# Minibinder substitutions against a flavodoxin family protein

The target was a flavodoxin family protein from Gammaproteobacteria.

Target sequence: MVIFSTISGTTRKVAQRVAERIGDSKILDARTAMTLVPNHDIRYVLLFCPTYGDEEAEEDFETLLISYDWSALSGTAFAFCELGIYTGYEDFGHGLVDMVRQTLTHHGLRELVPPLSVDTVPITDWAMVDVWADLVSSRLAETA

Starting binder: SEENFTPEDKEYVKKMKKLIRETVKLLRRLQKLFLKNPKLIDIWYEFDDKYNKARRKFKRNPRYNEELLKEMEKVYEELKKAVEELEKAAQ

All structures and changes in binding were predicted by computation, and none was measured.

## 1. Y45R

Y45R, in binder helix 2, was predicted to bind far more weakly than the starting design, which remained the reference. The tyrosine had rested against target E111 and P114 and formed hydrogen bonds with E111 and the V113 backbone. The mutant could not be placed reliably, suggesting that a flexible, positive side chain was a poor replacement even beside a glutamate.

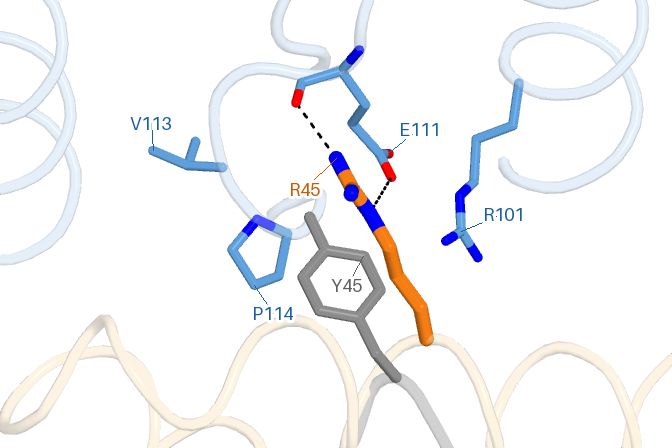
Y45R with target R101, E111, V113 and P114, showing the old side chain in gray, the new one in orange and target residues in blue. Throughout, dashed lines are the polar contacts of just the one model drawn; the text counts only contacts that most of the models share.

## 2. V24D

V24D, in binder helix 1, was expected to help, and the mutant became the reference. Aspartate only grazed target G93 and H94, as valine had, while binder R55 gained contact with H94. A polar residue may suit the edge of this loop, but the local contacts did not explain the gain.

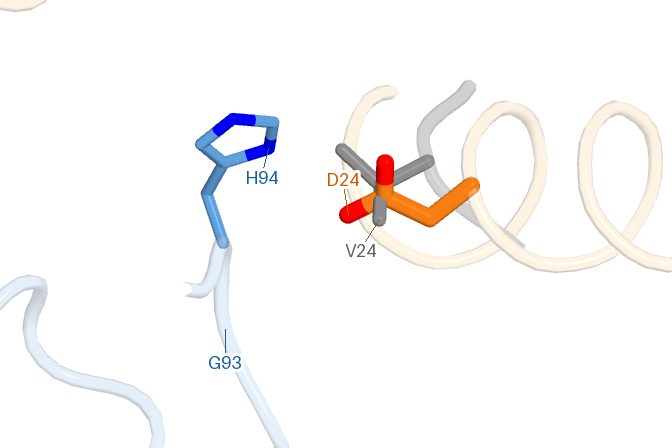
V24D beside target G93 and H94.

## 3. Y45W and R56E

Together, the helix 2 substitutions Y45W and R56E were expected to hurt. Tryptophan still lay against target E111 and P114 but lacked the tyrosine's hydrogen bonds. Binder R56 had formed a salt bridge with target D98 and touched Q102, whereas glutamate, with the same charge as D98, found no lasting partner. Either loss could have been responsible, and neither substitution was kept.

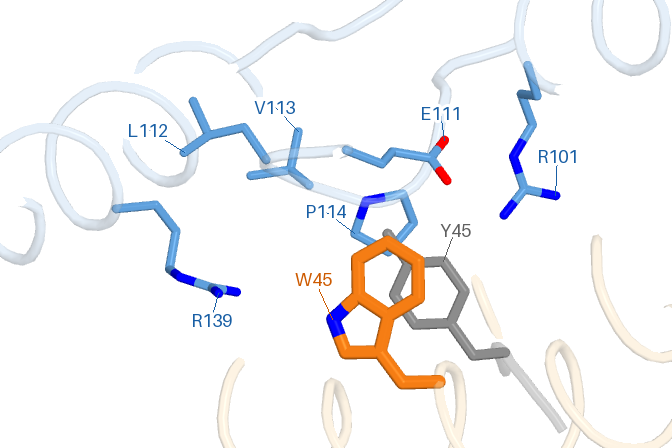
Y45W with target R101, E111, L112, V113, P114 and R139.

## 4. R28W

The helix 1 mutant R28W was predicted to bind more tightly and became the reference. Arginine had leaned on target Y86 alone. Tryptophan reached target Y86, T87 and F92 and made a hydrogen bond to the S117 backbone, while binder K25 also met F92. The broad indole probably suited this aromatic patch while supplying a hydrogen bond donor.

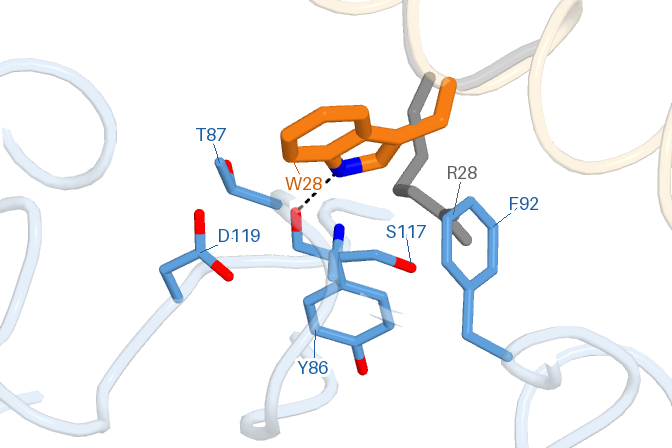
R28W among target Y86, T87, F92, S117 and D119.

## 5. R21K and Q31I

Weaker binding was predicted for R21K with Q31I, both in helix 1, so the reference stood. Lysine lost the arginine's contact with target D91. Binder Q31 had touched target L116 and hydrogen-bonded to the S117 backbone; isoleucine, whose side chain cannot make that bond, met P114 instead. The binder shifted, and its W28 left target Y86. The effects of the two substitutions could not be separated.

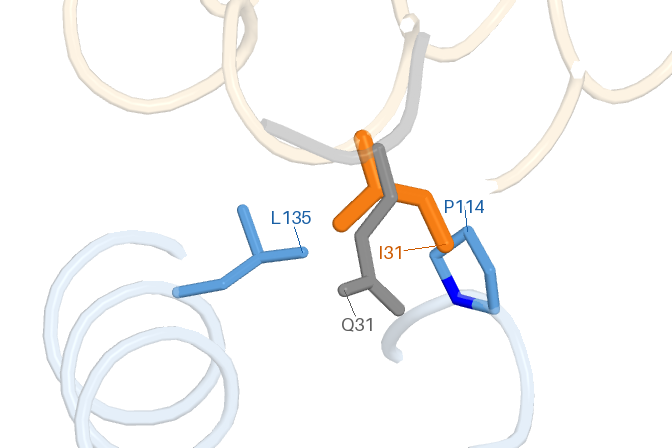
Q31I near target P114 and L135, with the old binder laid onto the new pose.

## 6. Q31V and L35I

Combining Q31V and L35I in helix 1 was expected to hurt, and the pair was dropped. Valine traded the glutamine's contacts with target L116 and S117 for P114. Binder L35 had nestled against target M128, V131 and W132, but isoleucine only brushed V131. The binder shifted much as in mutant 5, hinting that the loss of Q31 was a shared cause.

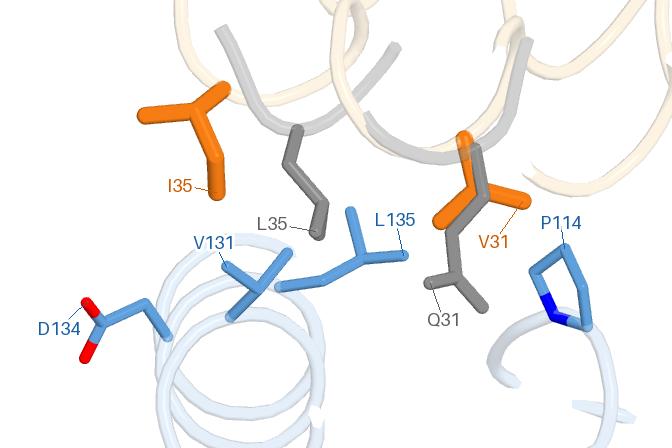
L35I and Q31V near target P114, V131, D134 and L135, with the old binder laid onto the new pose.

## 7. I41F

With I41F in helix 2, the binder was predicted to bind far more weakly, and the reference was unchanged. Isoleucine had sat against target P114 and L135, and no dependable placement emerged for the mutant. The larger ring may have been hard to accommodate in this version of the binder, though there were no new contacts to confirm that.

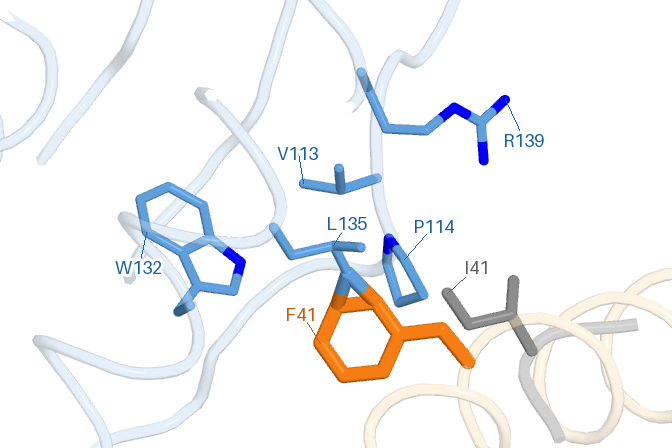
I41F with target V113, P114, W132, L135 and R139.

## 8. Y45F

Y45F was expected to hurt severely and was not kept. It removed only the hydroxyl from the helix 2 tyrosine that had hydrogen-bonded to target E111 and the V113 backbone, yet the binder's position became uncertain. This suggested that the hydroxyl mattered, although it left unexplained why mutant 3 had held a pose without those bonds.

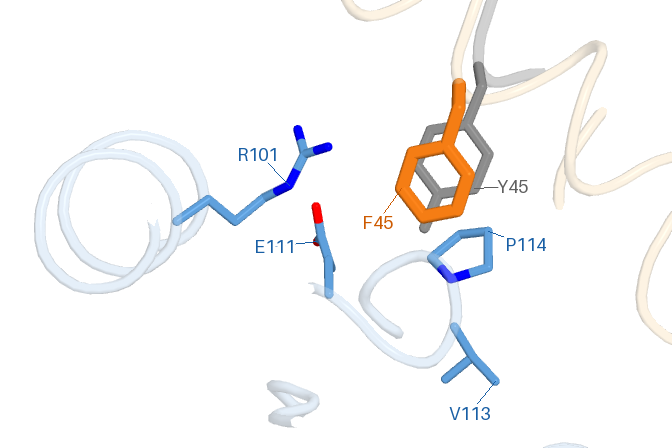
Y45F beside target R101, E111, V113 and P114.

## 9. Q31E

The helix 1 mutant Q31E was predicted to bind much more weakly than the reference. Glutamate lost the hydrogen bond to the target S117 backbone and merely skimmed P114, P115 and L116. Binder K25 and W28 also lost target F92. Glutamate resembles glutamine in shape but is charged and lacks the amide donor, which probably made it a poor partner for this strand.

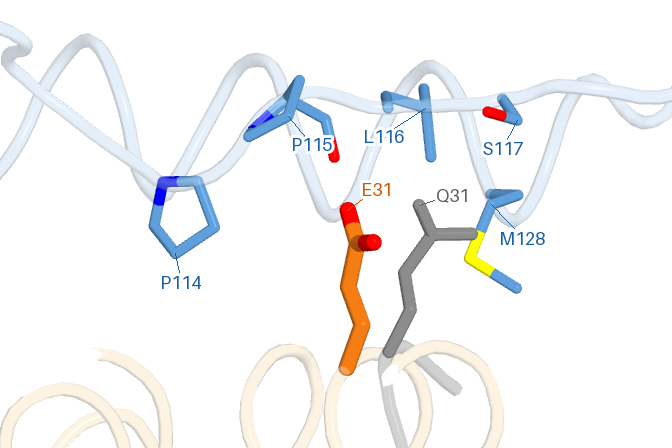
Q31E with target P114, P115, L116, S117 and M128.

## 10. R55Q

R55Q, in helix 2, was expected to hurt, so the reference retained arginine. That side chain had lain along target H94 and D98 and formed a salt bridge with D98. The shorter, neutral glutamine scarcely reached D98, making the lost charge pair a likely cause.

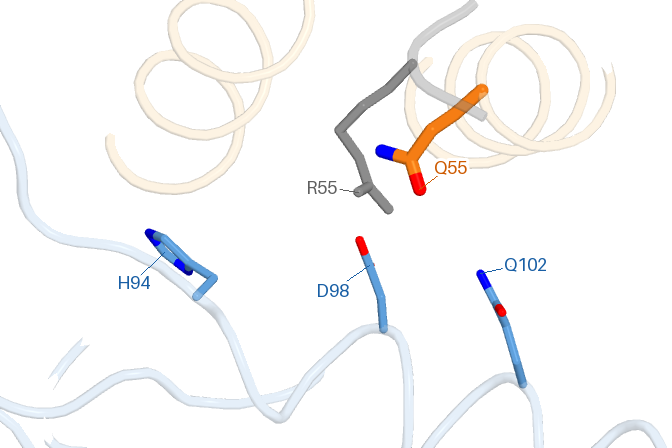
R55Q near target H94, D98 and Q102.

## 11. F34W and A54V

Tighter binding was predicted for F34W in helix 1 with A54V in helix 2, and both entered the reference. Phenylalanine had touched only target P114, whereas tryptophan extended to W132 and L135. Binder Q31 and L35 added contacts with target S117 and L116, respectively. Position 54 had no persistent target contact before or after. Wider hydrophobic coverage by binder W34 was a plausible explanation, but neither substitution was made alone.

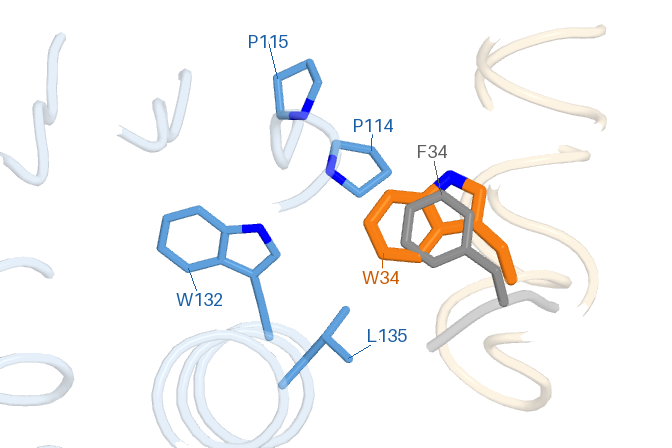
F34W with target P114, P115, W132 and L135.

## 12. R21L and L35I

The helix 1 pair R21L and L35I left predicted binding about the same and was not carried forward. Binder L21 lost the arginine's salt bridge with target D91 but still touched it and added F92. Binder I35 kept target M128 and V131 while losing L116 and W132. The changes may have offset each other, or each may have mattered little.

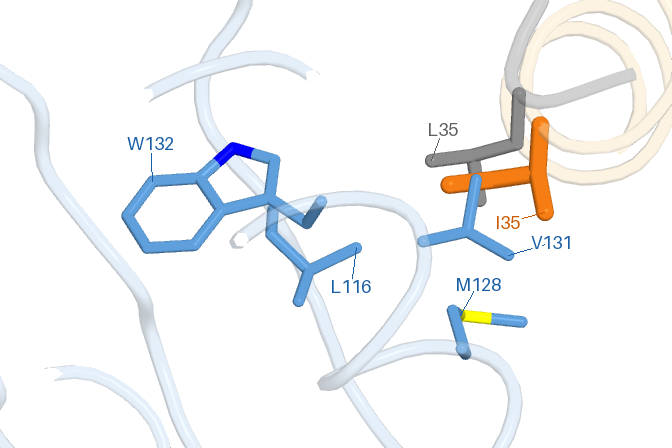
L35I among target L116, M128, V131 and W132.

## 13. I41F

I41F, now made on the reference containing W34 and V54, was predicted to bind more tightly and was carried forward. Isoleucine had by then touched only target P114, while phenylalanine spanned V113, P114, L135 and R139. Binder K25 gained a salt bridge with target E90, although the hydrogen bonds from binder W28 to target S117 and from binder Y45 to target E111 disappeared.

The same substitution had been expected to hurt severely in mutant 7, which lacked only F34W and A54V. Since binder W34 also met target P114 and L135, it may have seated the binder in a way that accommodated the ring.

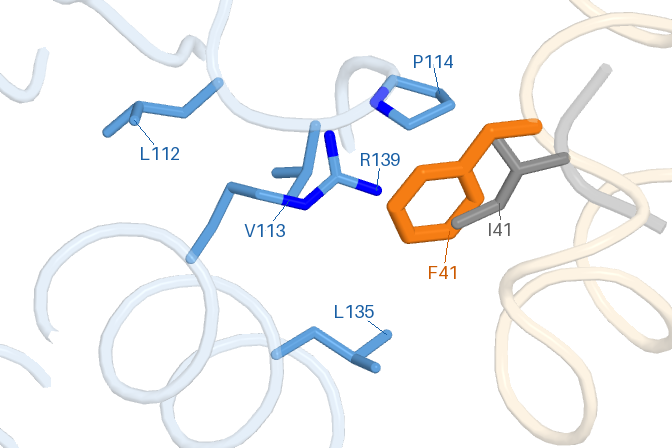
I41F with target L112, V113, P114, L135 and R139.

## 14. Y45N

Y45N was expected to hurt, and the reference kept its tyrosine. That residue had contacted target R101, E111 and P114 and hydrogen-bonded to the V113 backbone. Asparagine offered only a hydrogen bond to target R101. A small polar group apparently could not replace the combination of ring and hydroxyl.

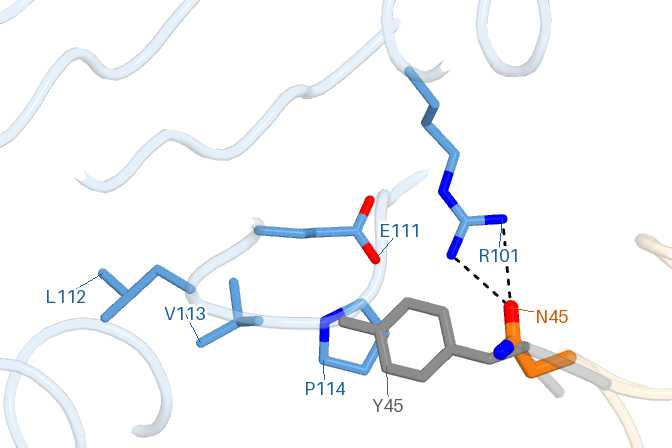
Y45N beside target R101, E111, L112, V113 and P114.

## 15. W34L

Far weaker binding was predicted for W34L, which was discarded. In the reference, this helix 1 tryptophan covered target P114, P115, W132 and L135; leucine retained only P114. Though hydrophobic, it seemed too small to bridge the target's proline-containing loop and the neighbouring helix.

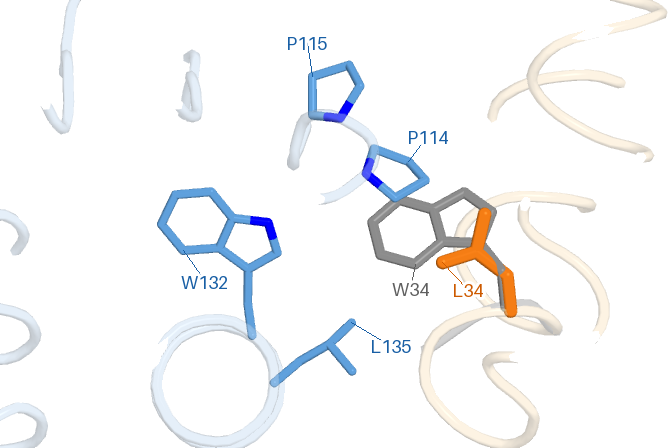
W34L with target P114, P115, W132 and L135.

## 16. W34I

W34I was likewise expected to hurt greatly relative to the reference. The tryptophan's reach from target P114 to W132 and L135 gave way to a complex that could not be modelled with confidence. As with leucine, the result was consistent with a need for a large aromatic surface.

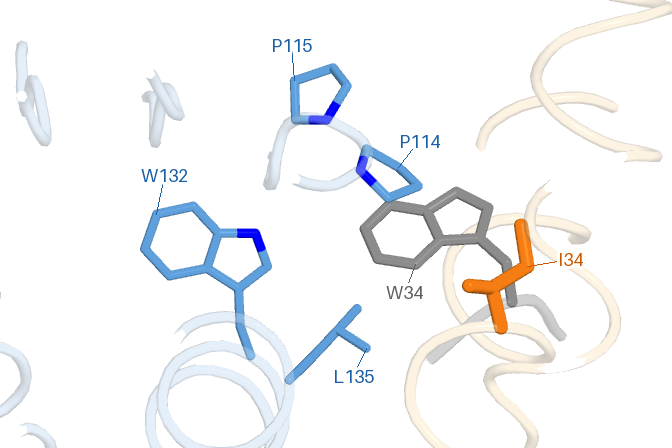
W34I beside target P114, P115, W132 and L135.

## 17. R56Q

The helix 2 mutant R56Q was predicted to bind far more weakly and was set aside. Arginine had paired with target D98 and rested on Q102, while glutamine kept only a glancing contact with Q102. Binder K25 also lost its salt bridge with target E90. Like mutant 3, this pointed to a preference for positive charge near D98.

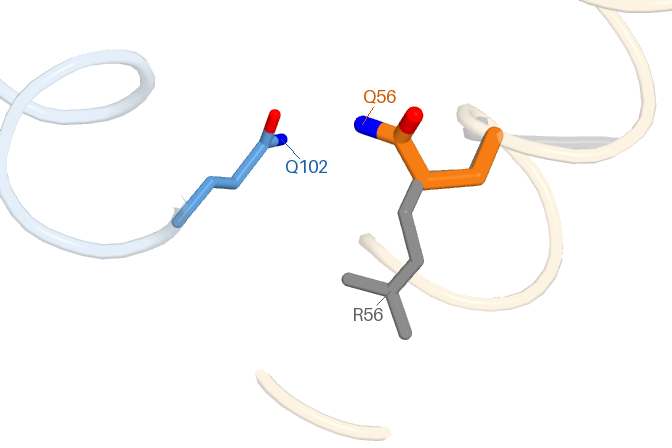
R56Q near target Q102, with the old binder laid onto the new pose.

## 18. W28R and W34M

W28R with W34M, both in helix 1, was expected to hurt severely, leaving the reference in place. Binder W28 had contacted target Y86, F92, H94, S117, D119 and M128, of which arginine kept only Y86. Methionine held target P114 but lost P115, W132 and L135. Both losses of aromatic surface probably contributed, in unknown proportions.

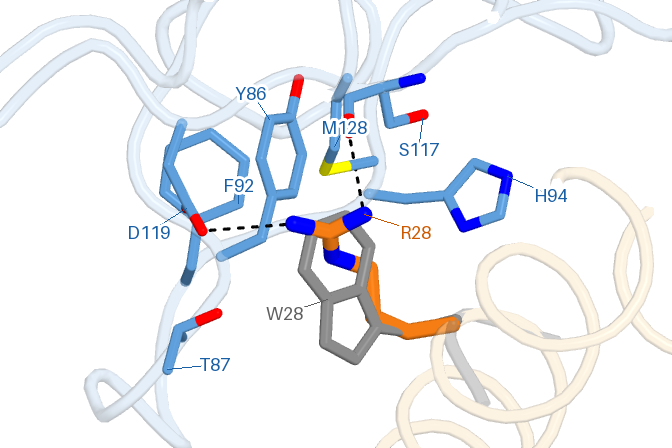
W28R among target Y86, T87, F92, H94, S117, D119 and M128.

## Final design and target preferences

The best design was mutant 13, carrying V24D, R28W, F34W, I41F and A54V. It was predicted to bind far more tightly than the starting binder, with a confidently modelled interface.

Final binder: SEENFTPEDKEYVKKMKKLIRETDKLLWRLQKLWLKNPKLFDIWYEFDDKYNKVRRKFKRNPRYNEELLKEMEKVYEELKKAVEELEKAAQ

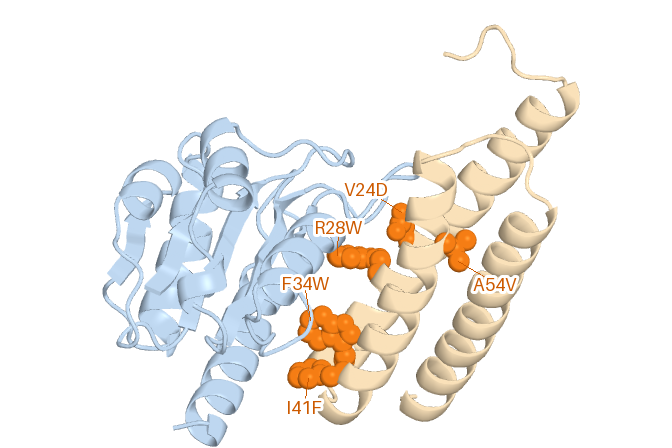
The whole final complex, with the target in pale blue, the binder in pale orange and side chains that differ from the start as orange spheres.

On binder helix 1, the predictions favored tryptophan at 28, against target Y86 and F92, and at 34, across target P114, P115, W132 and L135. They also favored glutamine at 31, hydrogen-bonded to the target S117 backbone, and aspartate over valine at 24. Binder L35 covered target M128, V131 and W132, although its replacement was never tested alone.

On helix 2, they favored tyrosine at 45, with its ring against target P114 and a hydrogen bond to the V113 backbone, and arginines at 55 and 56 to pair with target D98. Phenylalanine at 41 was favored only once W34 and V54 were present. Binder W44 lay on the target prolines, and binder D48 and K59 formed salt bridges with target R101 and E55, respectively, but these positions were not varied.

The predictions argued against smaller side chains in place of either helix 1 tryptophan, acidic or branched hydrophobic residues at 31, every tested replacement of Y45, and removal of the positive charges facing target D98.